# Designing a nanobody against ribosomal protein uL10

The surface covered by this nanobody is a mostly helical patch on large ribosomal subunit protein uL10 from Mycoplasmatota. Lysines and arginines give it a positive character, and alanine, valine, leucine, threonine and histidine side chains lie among them.

Target sequence: MSALRDKKTLVVDEITKNLKESKCLIVANYKTLNVVSLQKIRQALAEKGVFLKVYKNRLVKHATKALGFEAINKTLLEQNIYAFAKEDDLSAIKALVAFQKDFPALKIVSGIYENKVVDANSLIEISKLPSYEEALMMLGGSLLNPLKNLAVGLNMLIEEGKIKSE

Starting nanobody: EVQLVESGGGVVQPGGSLRLSCAASGFTSGILSSYWYRQAAGIERELIASIILGDSRYYVDSVKGRFTISRDNSENTMYLQMNSLRAEDTGLYYCAADIFSEDDDDDWYSYWGQGTLVTVSS

Predicted complex (target, then binder):
Amino acid sequence: MSALRDKKTLVVDEITKNLKESKCLIVANYKTLNVVSLQKIRQALAEKGVFLKVYKNRLVKHATKALGFEAINKTLLEQNIYAFAKEDDLSAIKALVAFQKDFPALKIVSGIYENKVVDANSLIEISKLPSYEEALMMLGGSLLNPLKNLAVGLNMLIEEGKIKSE
Amino acid sequence: EVQLVESGGGVVQPGGSLRLSCAASGFTSGILSSYWYRQAAGIERELIASIILGDSRYYVDSVKGRFTISRDNSENTMYLQMNSLRAEDTGLYYCAADIFSEDDDDDWYSYWGQGTLVTVSS
């Protein structure tokens, strides 16, 4: 086996380990994003427990195929960065969606969320979900409005059950 | 010519065990990853287990804890140990592998076996 094949095997193993250890994956196109902006995004995401790395799409496609996520492979076109949320999937998704607004050259393409392949639109909708802390504050803030409190609780359950890839 | 040959299929009672083998030949390069797929009647072929060269393994939820994928790199053979078999495990089992190209270090190709039938019946 050549030294090039050995190196690719190590990269495929790294991607596979990251996919298995992560709460979610977010894929974003960065083709026109400059290096300074990329480093700012990487640093900010690292503070949230998100590992951001550029990989060759073909190597990622191999790992996702082997882990039963082959449906994502059709979205892996051009130059992509791969964000592995190690700790908090929702916080990572919210951060990436926010960065897309601040850095228009960064375009969310797809992801893996709760062991399912999801598209960019689904990730944007997921980013709108309240965090655990936000949900608790919403319920507490509605103690003086019983009807609102019931509607918020029911709506959060419905939204969590309805948001799927399109 | 690259060939993948499955063996070990057959008829078994519920709760029984089978061990499937997949022998790969016809290349000198190496296997990047190996797969077992299952196809039940009227259903599309589904990935049920895989093993990557770095020994990372995957199992679909319906077989976790019952099936074990393994390989013997010295013989280019991989195995699927199937325990606690159920009627829903009945189907045609295919071995597949991604094998490095002989000519291009940057490439690999997918190869498939012909399948081996497993029937779980009381």

Numbering is sequential along each chain and follows no antibody scheme. The patch drew mainly on two stretches of the target, L4 to K20 and R58 to G68. Each candidate was made from the running best, initially the starting nanobody, and compared with it. All structures and binding effects described here were computed, and none was measured.

## 1. W108F

The CDR3 substitution W108F ranked worse than the starting nanobody and was dropped. The tryptophan had rested against target R58, L59 and H62, with a backbone hydrogen bond to R58. A smaller ring may have covered that surface less well in this loop, but the candidate could not be placed reliably.

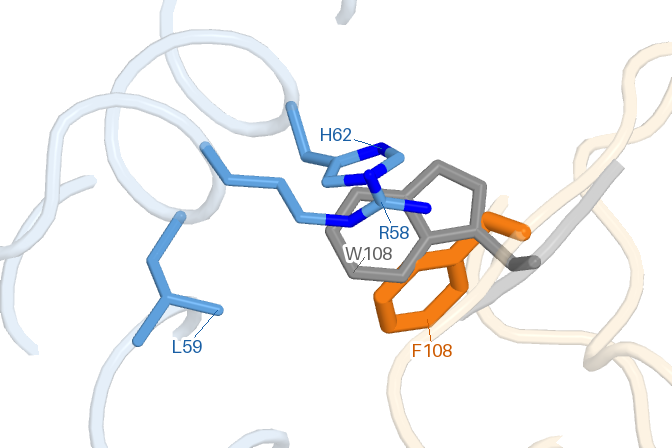
W108F, with the old side chain in gray, the new one in orange and target R58, L59 and H62 in blue. Dashes in these pictures mark polar contacts in a single prediction; the text counts only contacts that most of the models share.

## 2. S110M

S110M, in CDR3, left the ranking about level and was not kept. Serine had hydrogen-bonded to target K65, whereas methionine only grazed it, suggesting that the bond contributed little.

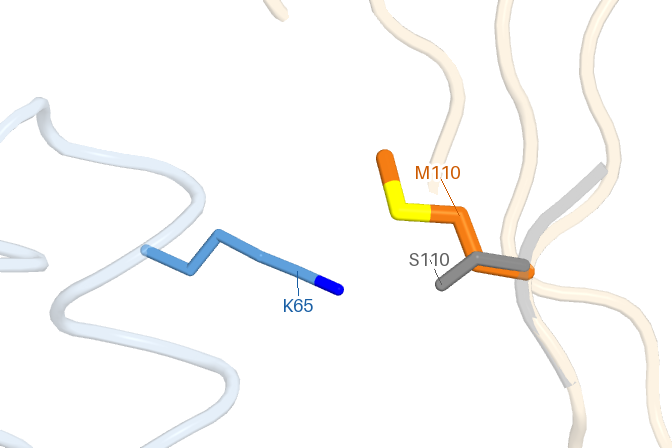
S110M beside target K65.

## 3. D106G

D106G, in CDR3, was computed to be favorable and became the running best. The aspartate's salt bridges to target K8 and K56 gave way to a backbone hydrogen bond to K8. Its neighbors changed too: binder D107 gained a salt bridge to K8, binder D104 packed and hydrogen-bonded against target S2, and binder D105 lost its contacts with target L4 and R5. Glycine's flexibility may have let this acidic loop settle better on the basic surface.

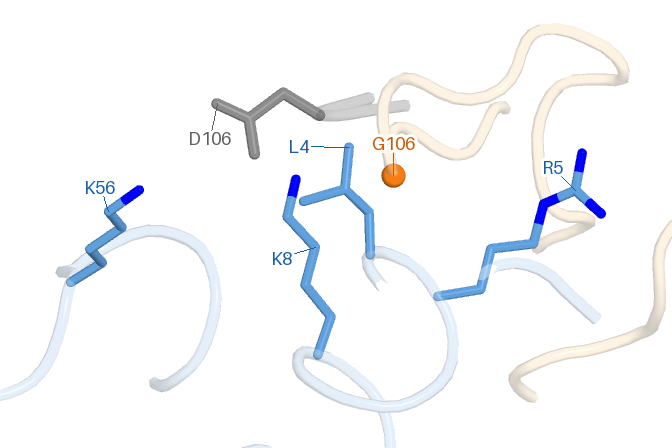
D106G with target L4, R5, K8 and K56.

## 4. D107E/W108F

The CDR3 pair D107E/W108F outperformed the running best in silico and was carried forward. Glutamate kept the salt bridges to target K8 and R58 and added packing against R58. Phenylalanine lay against target K8 and H62, giving up the tryptophan's contacts with R58 and L59. Binder L32 reached target V12, while binder S33, S101 and D104 lost hydrogen bonds.

Since W108F had been unfavorable in the starting nanobody, its effect may have depended on the surrounding loop. This comparison alone could not divide the credit.

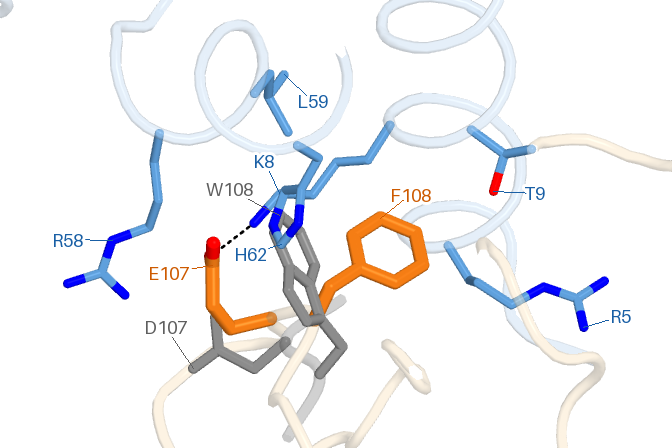
D107E/W108F among target R5, K8, T9, R58, L59 and H62.

## 5. L32Y/S56D

For L32Y/S56D, in CDR1 and CDR2, the predicted effect was strongly negative, and neither was retained. Tyrosine kept the leucine's contact with target V12, reached T9 and hydrogen-bonded to D13, but left H62. Binder D56 formed a salt bridge with target K20, which serine had only brushed. Meanwhile, binder S50 and I52 stopped packing against target A66, as did binder D98 against H62. The new polar contacts apparently did not repay the lost packing.

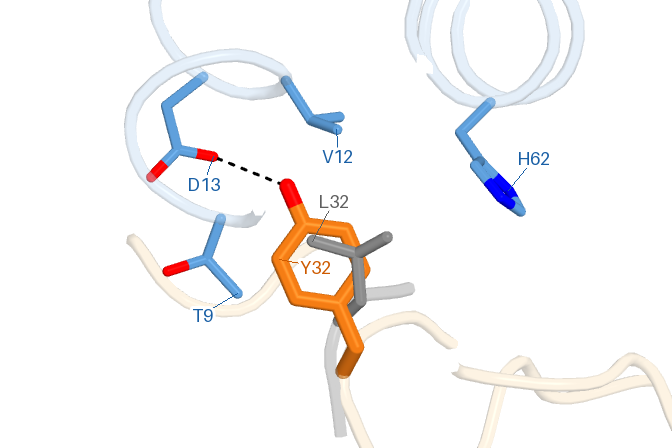
L32Y with target T9, V12, D13 and H62.

## 6. T28S

The CDR1 substitution T28S was computed to be roughly neutral, so threonine stayed. Neither residue made lasting contact with the target, consistent with the methyl group mattering little.

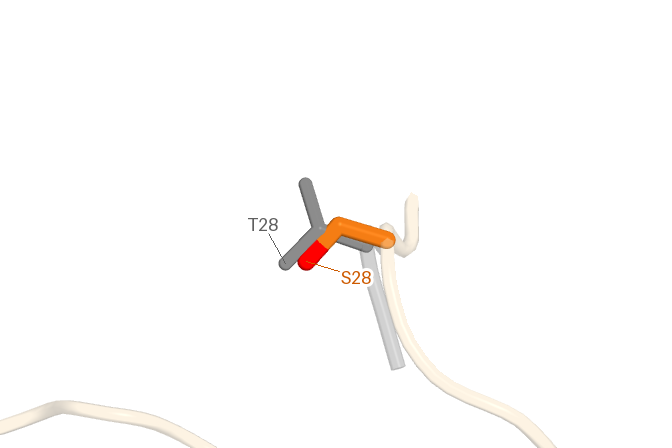
T28S, with no target residue near enough to draw.

## 7. G54R

G54R, in CDR2, underperformed in silico and was discarded. Neither residue engaged the target steadily, so contacts did not explain the result. One possibility is that the loop needed glycine's backbone freedom.

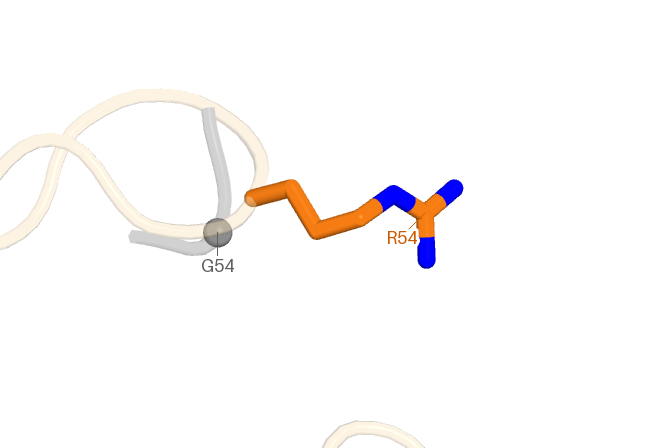
G54R, with no target residue within drawing range.

## 8. L53K/S56E/E107W/F108Q

L53K/S56E/E107W/F108Q, spanning CDR2 and CDR3, ranked far worse and was set aside. It removed the leucine lying against target V12 and D13, the acid paired with K8 and R58, and the ring against K8 and H62. It also added a charge near target T16 and K20. No dependable binding arrangement emerged, and no single substitution could be blamed.

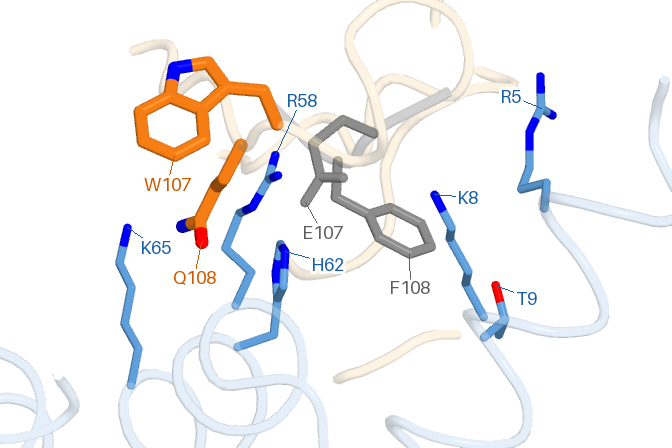
E107W/F108Q with target R5, K8, T9, R58, H62 and K65.

## 9. F108W

The CDR3 reversion F108W was computed to be unfavorable, and phenylalanine stayed. Tryptophan again lay on target R58, L59 and H62, and binder S33, I52 and R57 regained contacts with target H62, T16 and K20, respectively. However, the ring left target K8, binder L32 lost target V12, and binder E107 stopped packing against R58.

This candidate isolated position 108: beside G106 and E107, the smaller ring was preferred, perhaps because it let other side chains pack more closely.

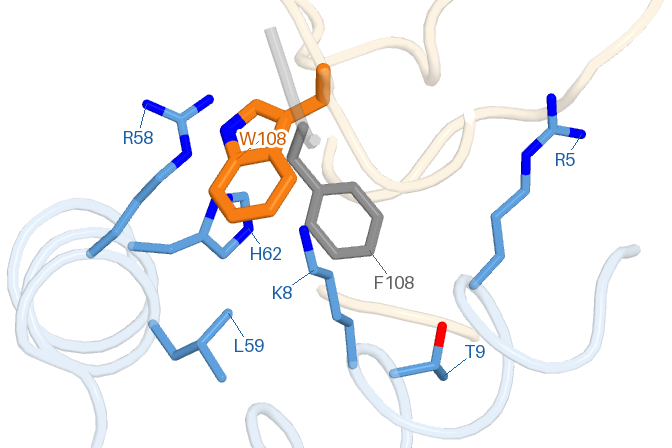
F108W among target R5, K8, T9, R58, L59 and H62.

## 10. Y35F/I52F/Y58F/F100Y

Y35F/I52F/Y58F/F100Y, involving all three CDRs, had a negative predicted effect and was not adopted. Binder F35 still met target K65 and A66, and F58 still met L67 and G68. Binder F52 extended beyond target A66 to T16 and L67, while Y100 kept target R5 but lost L4. These largely preserved contacts offered no clear explanation for the decline.

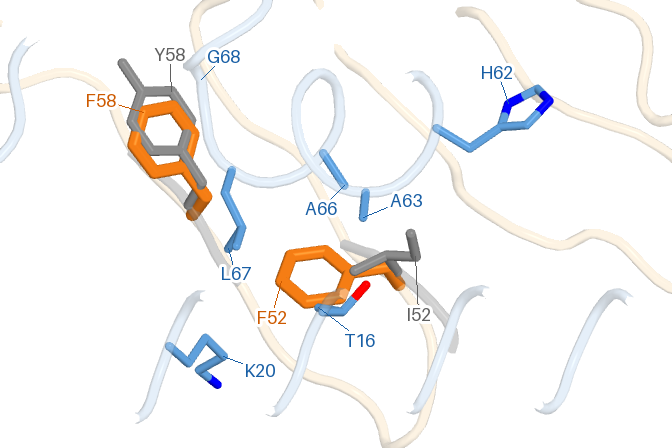
I52F/Y58F with target T16, K20, H62, A63, A66, L67 and G68.

## 11. S33A/S56T/E107D/S110P

S33A/S56T/E107D/S110P ranked better and became the running best. In CDR2, threonine's extra methyl group plausibly helped it pack against target T16 and K20, which serine had scarcely reached. In CDR3, the shorter D107 kept its packing and salt bridge with target R58, lost the bridge to K8 and hydrogen-bonded to H62.

Binder D98 lost its own contacts with H62, while binder D105 gained a backbone hydrogen bond to target K8. Binder P110 gave up the hydrogen bond to target K65, and A33 in CDR1, like the serine before it, had no steady partner. The gain could be assigned only to the set.

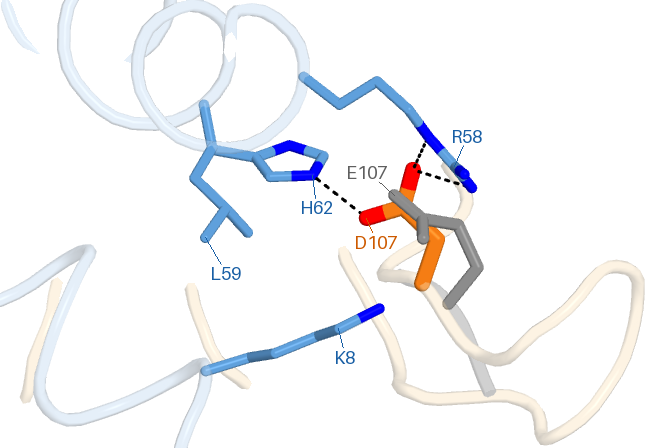
E107D with target K8, R58, L59 and H62.

## 12. Y35V/D98N

Y35V/D98N underperformed by a wide margin in silico and was rejected. Valine replaced the CDR1 ring that had covered target K65 and A66, and asparagine removed the CDR3 charge paired with K65. Losing both kinds of support around that lysine was a plausible cause, although the modelled complex was too uncertain to confirm it.

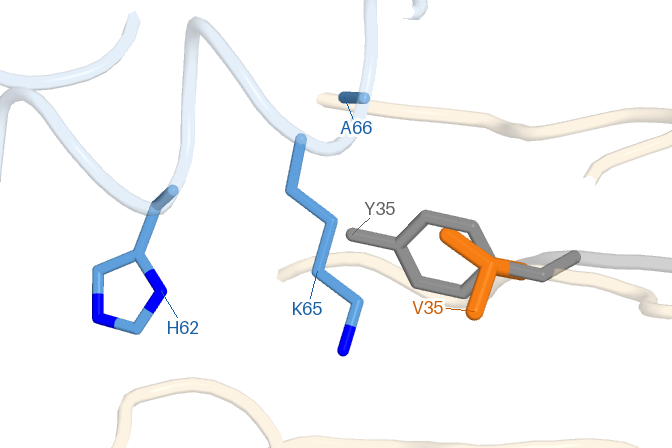
Y35V near target H62, K65 and A66.

## 13. S50Y/D98E

S50Y/D98E was computed to be highly unfavorable, leaving the running best unchanged. The small CDR2 serine had sat against target A66 and hydrogen-bonded to its backbone, where tyrosine may not have fitted. In CDR3, glutamate kept the charge that had paired with target K65 but lengthened its reach. Without a trustworthy placement, either substitution remained suspect.

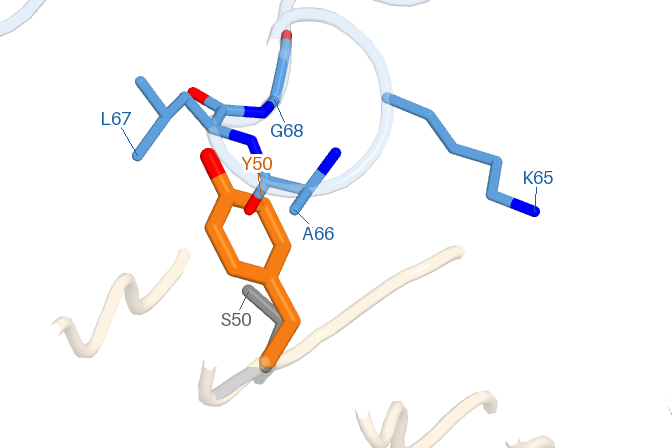
S50Y laid onto the earlier design's pose, with target K65, A66, L67 and G68.

## 14. D105Y

D105Y, in CDR3, ranked about the same and was not carried forward. The backbone hydrogen bond to target K8 faded to a glancing contact, which suggested that neither this bond nor this negative charge was essential.

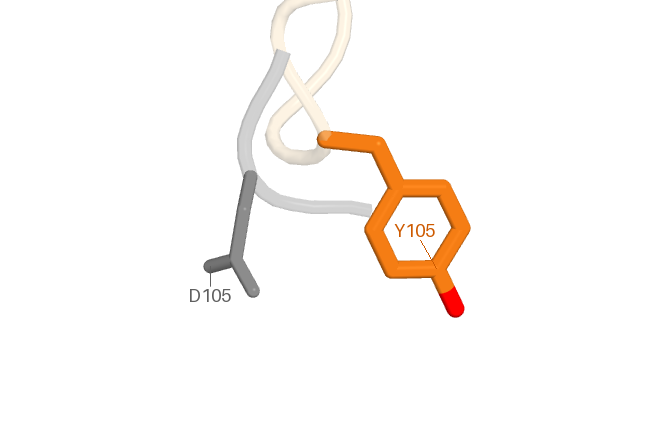
D105Y, with no target residue close enough to show.

## 15. L53G

The predicted effect of L53G, in CDR2, was negligible, and leucine stayed. It had leaned on target D13, which glycine hardly reached. A nonpolar side chain probably gained little from that charged partner.

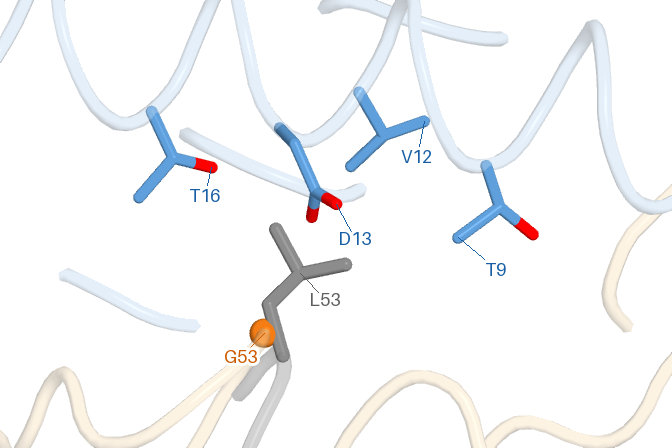
L53G with target T9, V12, D13 and T16.

## 16. L32G

L32G, in CDR1, ranked far worse and was dropped. Leucine had spanned target V12 and H62, linking the two stretches of the patch, whereas glycine held neither. Binder F108 also lost its packing against target K8 and T9, and new contacts from binder I52, L53 and R57 did not compensate. As a lone substitution, this was good evidence that L32 supported the center of the modelled interface.

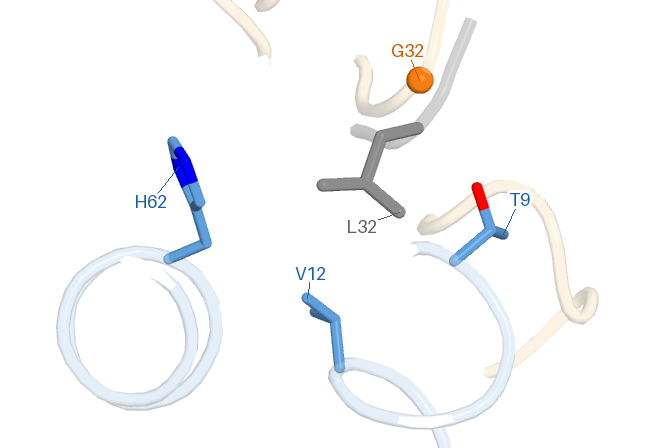
L32G with target T9, V12 and H62.

## 17. Y35D/E102N

Y35D/E102N had a large negative predicted effect and was not kept. Aspartate removed the CDR1 ring from target K65 and A66, while E102 in CDR3 had only skimmed target L4. The candidate could not be positioned with confidence. Loss of the ring was the likelier cause, in line with candidate 12, although position 35 was never changed alone.

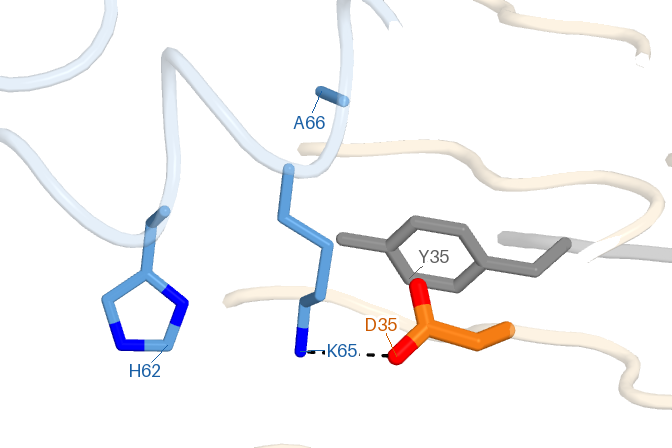
Y35D near target H62, K65 and A66.

## The resulting design

The overall best was candidate 11, which ranked far better than the start and had a confidently predicted interface. It carried S33A/S56T/D106G/W108F/S110P, with position 107 back at its original aspartate.

Final sequence: EVQLVESGGGVVQPGGSLRLSCAASGFTSGILASYWYRQAAGIERELIASIILGDTRYYVDSVKGRFTISRDNSENTMYLQMNSLRAEDTGLYYCAADIFSEDDDGDFYPYWGQGTLVTVSS

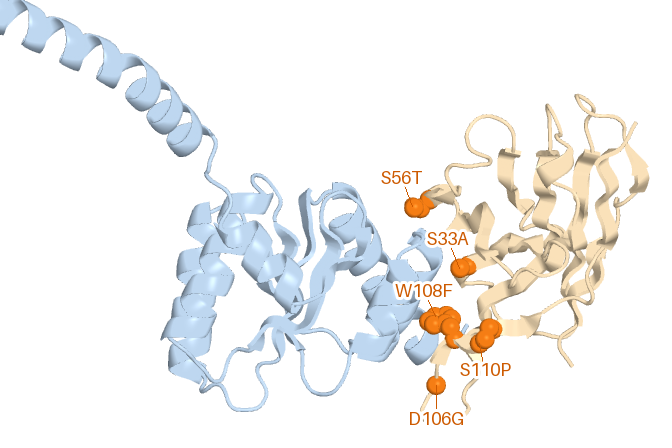
The whole final complex, with the target in pale blue, the binder in pale orange and side chains that differ from the start as orange spheres.

## What this target wants from a binder

The predictions favored a nonpolar center, with binder L32 across target V12 and H62, and an aromatic ring at binder position 108. Phenylalanine there, finally resting on target R5, K8, T9 and H62, was preferred in the loop containing G106 and E107, whereas tryptophan was preferred in the starting loop. Nearby, the favored designs had a flexible glycine at 106 and an acid at 107 facing target R58.

Around target K65 to G68, they retained the binder's aromatic Y35 and Y58, small S50, aliphatic I52 and acidic D98, while binder T56 covered target T16 and K20. These preferences were less certain because they came from combined substitutions.

The predictions argued against stripping the side chain from binder position 32 or putting arginine at 54, and against combinations that removed the ring at 35 or enlarged 32 or 50. Positions 28, 53, 105 and 110 tolerated the single substitutions tried. Although the target surface was basic, extra salt bridges did not reliably improve predicted binding, and preserving the central packing appeared to matter more.